# Substitutions in a nanobody against a TusA-related sulfurtransferase

The target is a TusA-related sulfurtransferase from Gammaproteobacteria: MQRVHKLRDIIRASIDQREAFQNNPVSDLNSPTANLEIDARGLACPMPLLKAKQGLSRLDAGQRLRLLATDPGSERDFKTFVKLSEHTLIAFNKQDDVFEYLLEKGEYTSQ

The starting nanobody, numbered sequentially along its chain, is: DVQLQASGGGSVQAGGSLRLSCVASQNISNFYAMGWYRQVPGSQRERVALISVAGINYAGSVEGRFTISRDNAKNSIYLQMNNLKPEDSAVYYCRAIHYGSYWGQGTQVTVSS

All structures and outcomes here come from model predictions, and none has been measured in an experiment.

## Candidate 1: I97H

Problem: What happens when I97H puts a histidine into the nanobody's CDR3?

Solution: The substitution is predicted to be helpful, and it becomes the baseline. Isoleucine rests against the target's T88 and I90. Histidine keeps that packing and adds a hydrogen bond to target E104, so the gain plausibly comes from a ring that offers both surface and polar atoms. The binder's R47 also gains a hydrogen bond to target T88, and its R95 a salt bridge to target E107.

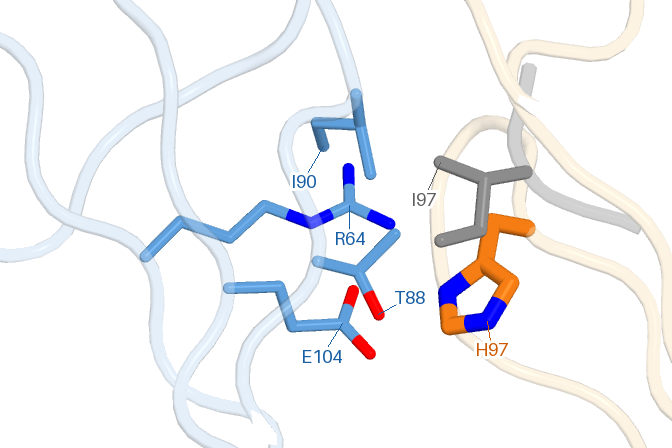
I97H, with the old side chain in gray, the new one in orange, and target residues R64, T88, I90 and E104 in blue. These views use one predicted model apiece and draw its polar contacts as dashes; a bond that most other predictions lack is treated as absent in the text.

## Candidate 2: Y32Q/N57Y

Problem: How does the binder fare with Y32Q in CDR1 and N57Y in CDR2?

Solution: The pair is predicted to be very damaging, so the baseline stays. Binder Y32 lies against the target's P32 and I90, and binder N57 against K83. With one ring removed and another introduced, the model finds no reliable placement for the nanobody. Either substitution could be responsible.

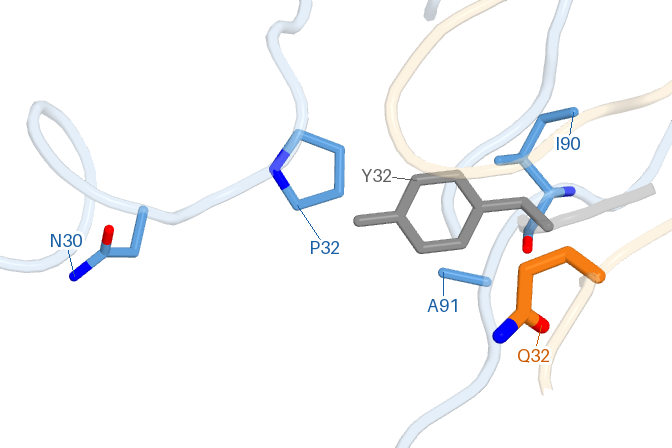
Y32Q, shown with target residues N30, P32, I90 and A91.

## Candidate 3: N30S

Problem: Does shortening a polar CDR1 side chain with N30S matter?

Solution: It is predicted to be harmless, but brings no gain and is not kept. Although the pose shifts, neither asparagine nor serine at binder position 30 holds a lasting contact with the target, which probably explains the indifference.

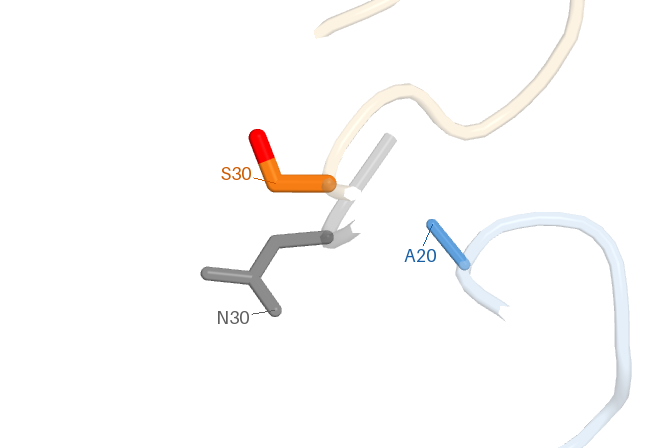
N30S, shown with target residue A20.

## Candidate 4: V53M/H98R/Y99S

Problem: What comes of combining V53M in CDR2 with H98R and Y99S in CDR3?

Solution: The combination is predicted to be harmful and is dropped. Binder V53 touches the target's N23, L89, I90 and A91, whereas methionine, in a shifted pose, reaches only A91. Binder positions 98 and 99 keep their backbone hydrogen bonds to target R64. The binder's L50 gains packing with T88, while its R47 loses packing with E86. The thinner contact at 53 may matter, but no substitution is isolated.

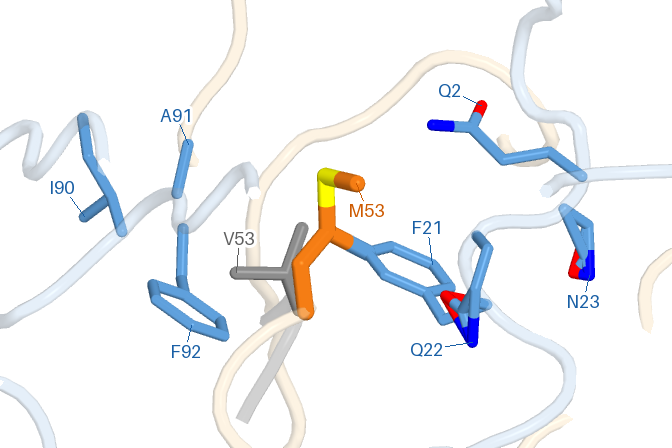
V53M, shown with target residues including N23, I90, A91 and F92.

## Candidate 5: Y99S

Problem: What does Y99S do by itself in CDR3?

Solution: Alone it is predicted to be tolerated, with no real change, and the baseline stands. Tyrosine's backbone hydrogen bond to target R64 gives way to a glancing contact from serine. Neither that bond nor the aromatic ring appears essential here.

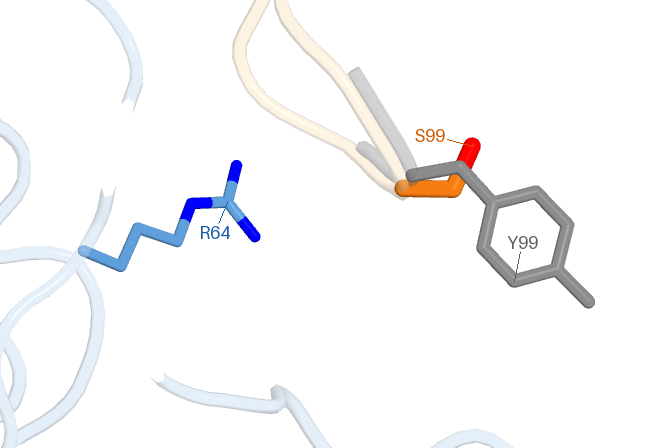
Y99S, shown with target residue R64.

## Candidate 6: S52D

Problem: What is the effect of a negative charge in CDR2, introduced by S52D?

Solution: The prediction is that it is harmful, and the baseline is retained. Serine only brushes the target's F21, T88 and L89, and the aspartate variant has no dependable pose. A carboxylate is costly to remove from water without a well-placed partner, and this version of the binder may fail to position it near one.

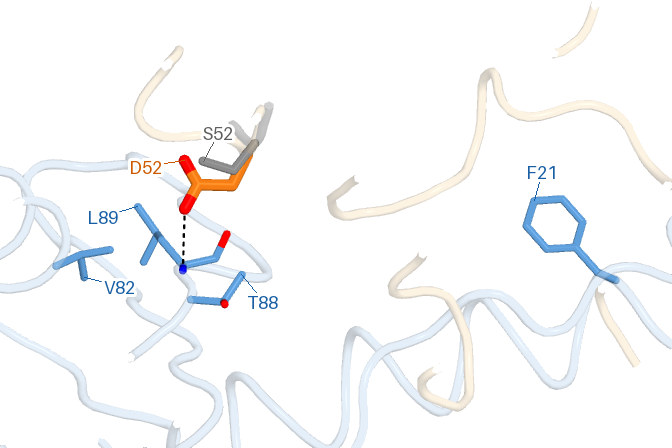
S52D, shown with target residues F21, V82, T88 and L89.

## Candidate 7: Y32P/S52D/V53M

Problem: How do Y32P in CDR1 and S52D/V53M in CDR2 behave together?

Solution: The trio is predicted to be advantageous, and all three enter the baseline. Proline keeps tyrosine's contact with target I90 but gives up the one with target P32. In a shifted pose, binder D52 sits against T88 and L89 and hydrogen bonds to the L89 backbone. Binder M53 loses valine's contact with N23, still covers L89, I90 and A91, and forms a backbone-to-backbone hydrogen bond with L89. The binder's L50 also meets T88, and its N57 bonds to the K83 backbone.

Aspartate alone was predicted to be harmful, so its effect depends on its neighbors. The substitutions seem to cooperate in seating CDR2 along the target strand that holds L89.

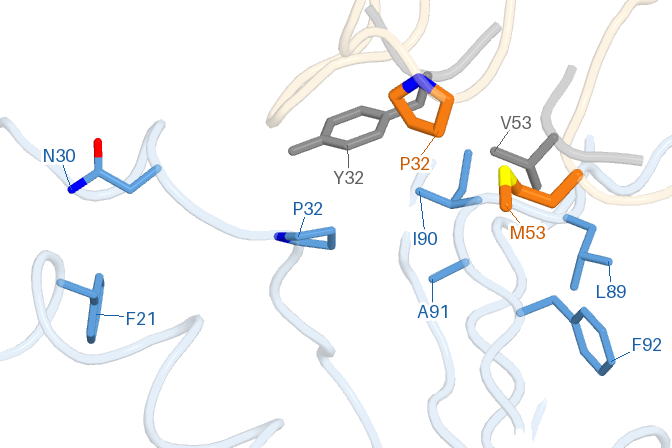
V53M and Y32P, shown with target residues including P32, L89, I90 and A91.

## Candidate 8: A54W/N57Q

Problem: What follows from enlarging two CDR2 side chains with A54W/N57Q?

Solution: This is predicted to be severely damaging and is discarded. Binder A54 nestles against the target's K79, K83 and L89, where a helix meets the strand, and binder N57 touches K83 and bonds to its backbone. The variant cannot be placed with confidence. Crowding by tryptophan is plausible, though glutamine may contribute.

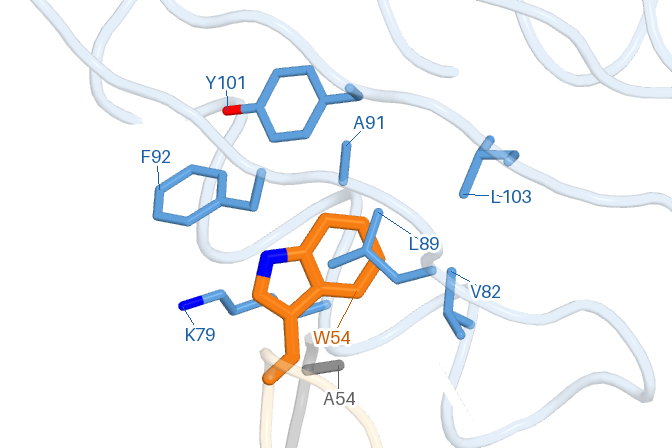
A54W laid onto the earlier design's pose, with target residues including K79, V82, L89 and F92.

## Candidate 9: A33Y

Problem: How does an aromatic ring at CDR1 position 33, from A33Y, affect the design?

Solution: A33Y is predicted to be very harmful, leaving the baseline in place. Alanine just grazes the target's T88 and I90, and no convincing pose emerges with tyrosine. A light contact need not mean spare room, and the ring probably cannot fit above the strand.

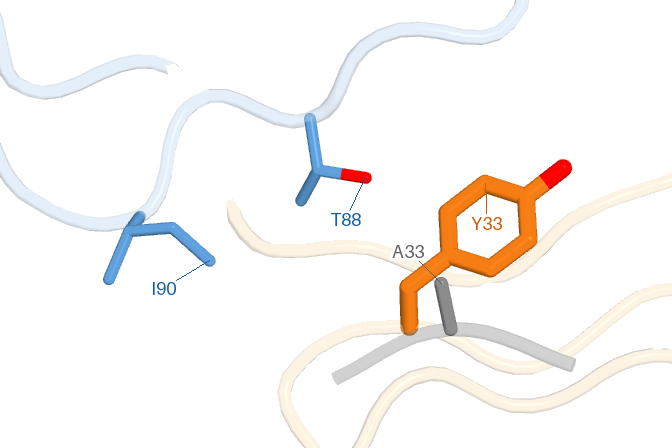
A33Y, shown with target residues T88 and I90.

## Candidate 10: D52L

Problem: What if D52L swaps CDR2's aspartate for a similarly shaped hydrophobic residue?

Solution: The swap is predicted to be highly damaging, so aspartate stays. Binder D52 both contacts the target's T88 and L89 and hydrogen bonds to the L89 backbone. Leucine's side chain cannot make that bond, and the model no longer settles on a pose. This arrangement of the loop likely needs a small polar group here.

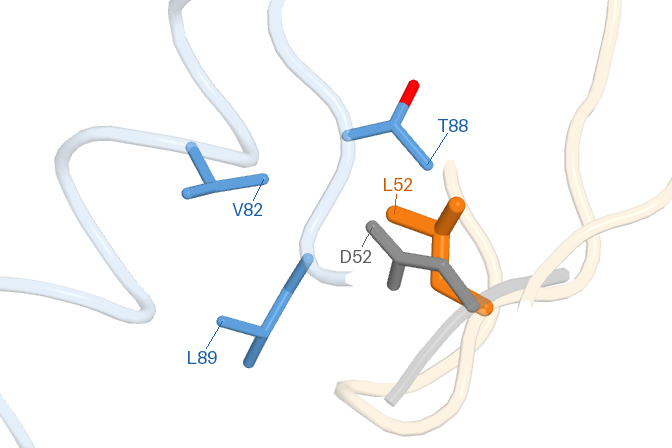
D52L laid onto the earlier design's pose, with target residues V82, T88 and L89.

## Candidate 11: R95Y/S101L

Problem: Where do two CDR3 substitutions, R95Y/S101L, leave the design?

Solution: They are predicted to be strongly harmful and are not adopted. Binder R95 forms salt bridges with the target's E104 and E107, whereas tyrosine only skims T88 and E104. Binder position 101 has little contact with E104 as either serine or leucine. The pose moves and other contacts slip, including binder H97's with target T88. Losing the positive charge is the likeliest cause, although it is not tested alone.

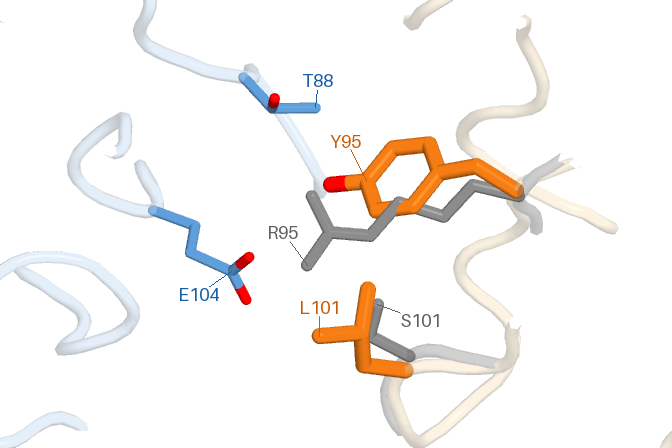
R95Y and S101L, with the old binder laid onto the new pose, shown with target residues T88 and E104.

## Candidate 12: N57S/Y99S

Problem: What do two serines, N57S in CDR2 and Y99S in CDR3, do to the binder?

Solution: Together they are predicted to be helpful, and both join the baseline. Binder S57 still touches target K83 but lacks asparagine's bond to its backbone. Binder Y99 contacts the target's L29 and hydrogen bonds to its N30 and R64, while serine keeps only a faint touch on R64. These losses do not explain the gain, though the pose does shift. Y99S was neutral in an earlier baseline, which is not enough to credit N57S here.

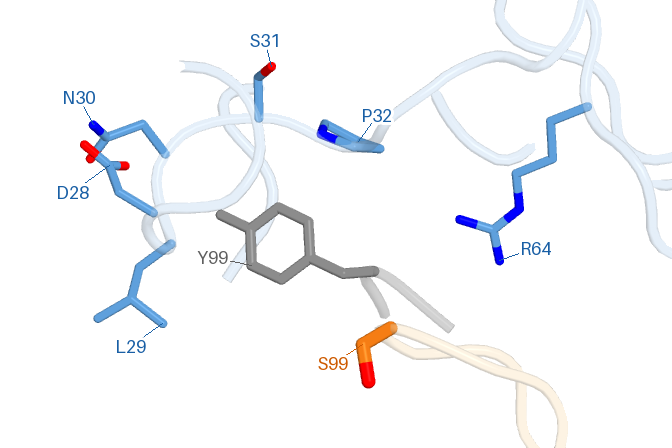
Y99S, shown with target residues including L29, N30, P32 and R64.

## Candidate 13: F31L/H98R

Problem: Does F31L in CDR1, paired with H98R in CDR3, change the picture?

Solution: The pair is predicted to be tolerated, with no benefit, and is left out. Binder position 31 has no persistent target contact with either side chain. Position 98 bonds to target R64 through its backbone, which arginine does as well as histidine. Elsewhere, binder M53 picks up target F92 and binder S57 lets go of K83.

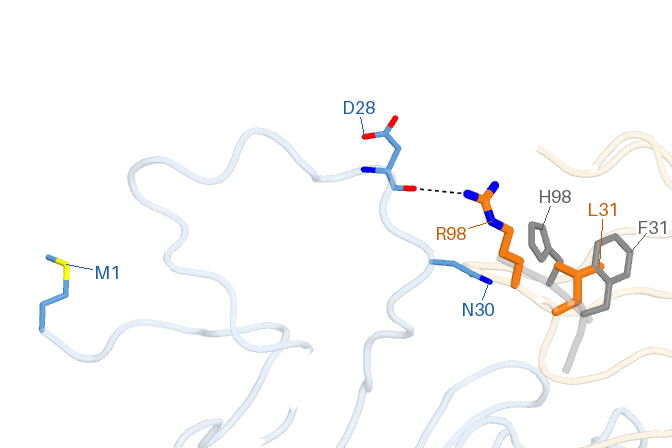
H98R and F31L, shown with target residues M1, D28 and N30.

## Candidate 14: P32D/L50Y/R95G

Problem: What results from changing all three loops with P32D/L50Y/R95G?

Solution: A very damaging effect is predicted, and the baseline holds. In the baseline, the binder's P32 meets target I90, its L50 meets T88, and its R95 pairs with E104. The variant puts a charge beside a hydrophobic residue, adds bulk and removes a salt bridge. It has no trustworthy pose, and any of the three could be the cause.

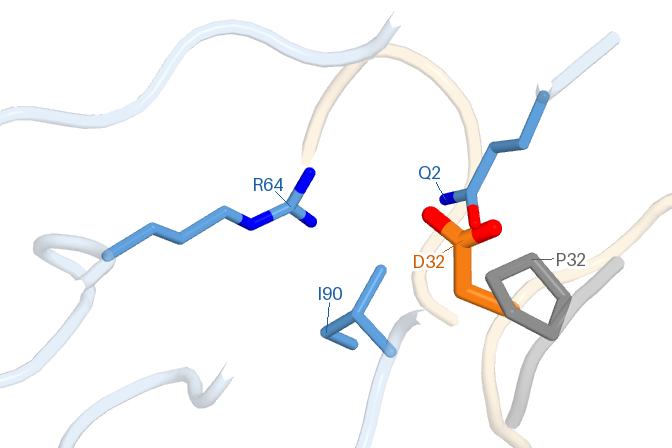
P32D laid onto the earlier design's pose, with target residues Q2, R64 and I90.

## Candidate 15: N30D/P32Y/S99Y

Problem: What happens when N30D accompanies the return of two original tyrosines, P32Y in CDR1 and S99Y in CDR3?

Solution: This set is predicted to be very harmful and is rejected. Binder position 30 still has no stable contact, and position 99 still only grazes target R64. Tyrosine at 32 keeps target I90 and even adds target P32. The contacts do not account for the drop, though losing proline's constraint on the loop is one possibility.

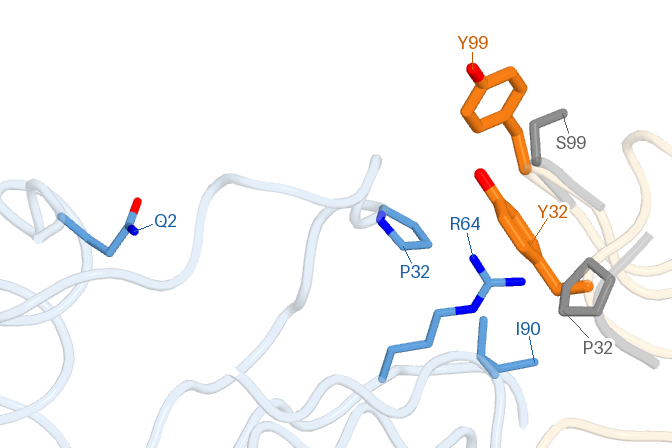
P32Y and S99Y, shown with target residues Q2, P32, R64 and I90.

## Candidate 16: H98R

Problem: What does H98R contribute to CDR3 on its own?

Solution: It is predicted to be harmless, with no advantage, so histidine remains. The backbone hydrogen bond to target R64 survives, and binder S99 gains one too. A contact made through the main chain probably cares little which of these side chains is attached.

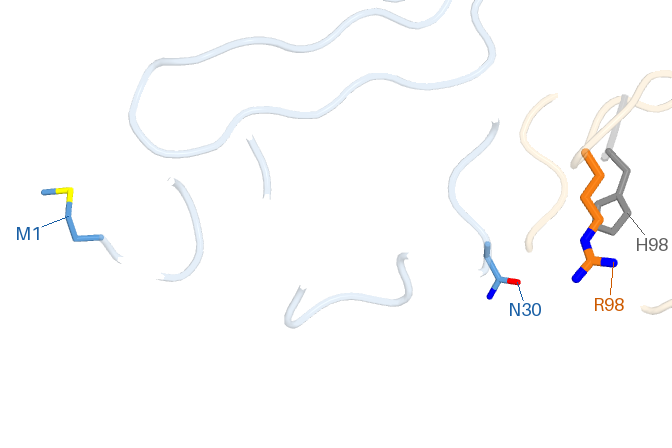
H98R, shown with target residues M1 and N30.

## Candidate 17: P32Y/M53V

Problem: How does the design respond when P32Y/M53V restores two starting residues in CDR1 and CDR2?

Solution: The reversal is predicted to be severely damaging and is not carried forward. Tyrosine adds the target's N24 and P32 to proline's contact with I90. Valine touches N23 and L89 but loses methionine's contacts with I90 and A91 and its backbone bond to L89. As the pose shifts, the binder's D52, A54 and S57 each lose a contact too. As in candidate 6, aspartate at 52 fares poorly alongside Y32 and V53, supporting the idea that the trio works as a unit.

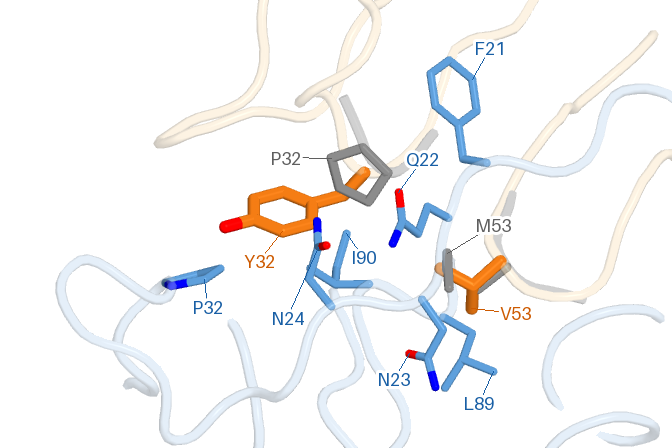
M53V and P32Y, with the old binder laid onto the new pose, shown with target residues including N23, N24, L89 and I90.

## Candidate 18: P32I

Problem: What does P32I, another nonpolar choice for this CDR1 position, do alone?

Solution: It is predicted to be very harmful, so proline is kept. Isoleucine still touches target I90, but the pose changes. Binder M53 trades I90 for F92, binder A54 loses its backbone bond to K83, and binder S57 loses K83 as well. Since the local contact survives, proline's value probably lies in its compact ring and restricted backbone, which may help keep neighboring CDR2 seated.

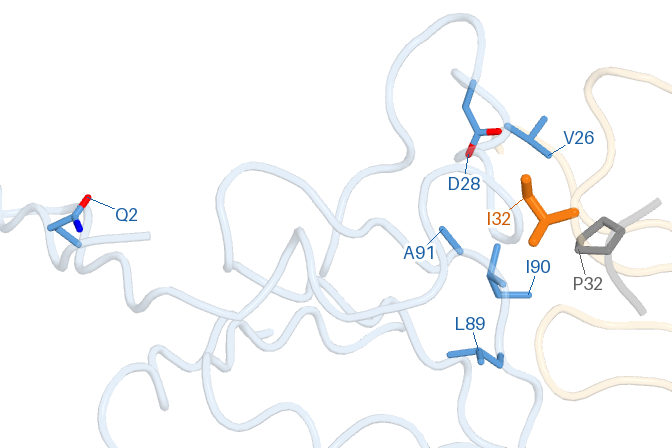
P32I, shown with target residues including L89, I90 and A91.

## Candidate 19: G55R/S57T

Problem: What is the effect of G55R/S57T in CDR2?

Solution: The pair is predicted to be highly damaging, and the baseline is unchanged. Binder G55 lightly touches target K83, and binder S57 rests against it. The variant yields no credible pose. Arginine brings positive charge near the target's K79 and K83 and removes glycine's flexibility, while threonine adds a branch. These effects cannot be separated here.

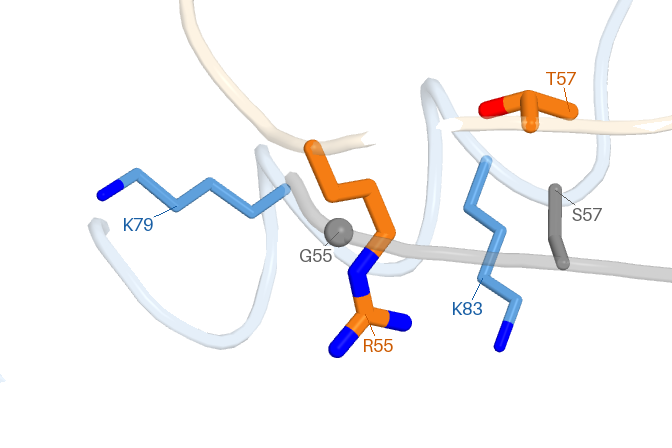
G55R and S57T, shown with target residues K79 and K83.

## What the predictions favor against this target

The best design is candidate 12, which carries Y32P/S52D/V53M/N57S/I97H/Y99S. It is predicted to be far better than the starting nanobody, although its modelled interface is only moderately confident.

Its sequence is: DVQLQASGGGSVQAGGSLRLSCVASQNISNFPAMGWYRQVPGSQRERVALIDMAGISYAGSVEGRFTISRDNAKNSIYLQMNNLKPEDSAVYYCRAHHSGSYWGQGTQVTVSS

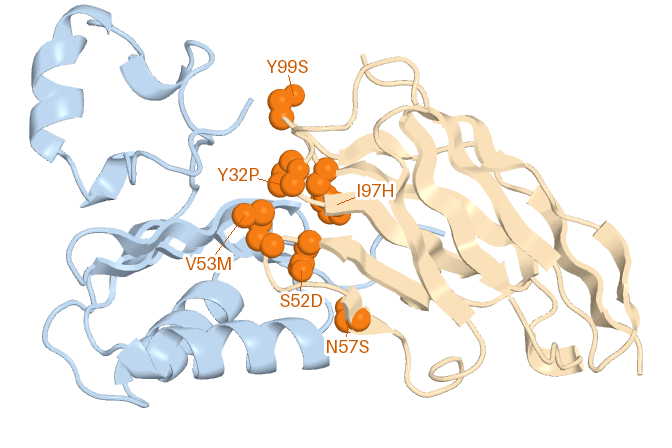
The final complex, with the target in pale blue, the binder in pale orange, and side chains that differ from the start as orange spheres.

The predictions favor a binder that fits closely along the target strand from T88 to A91. The preferred combination is a compact, rigid proline at binder position 32 against I90, an aspartate at 52 bonding to the L89 backbone, and a methionine at 53 lying along the strand. These are best kept together, with binder L50 beside T88.

Target E104 appears to want polar partners: a histidine at binder position 97 that also covers T88 and I90, and a positive arginine at 95. The nanobody framework contributes R47, which bonds to the backbone of the target's S85–H87 loop, and Q44, which touches Y108, though neither was varied. Near the target's K79 and K83, the favored design has small side chains at binder positions 54, 55 and 57. Positions 30, 31, 98 and 99 tolerate at least some substitutions.

The predictions argue against bulk at binder position 33, a hydrophobic residue at 52, and replacing the proline at 32 once its CDR2 partners are in place. Less certainly, because these changes came in groups, they also disfavor large side chains near target K83 and losing the salt bridge to E104.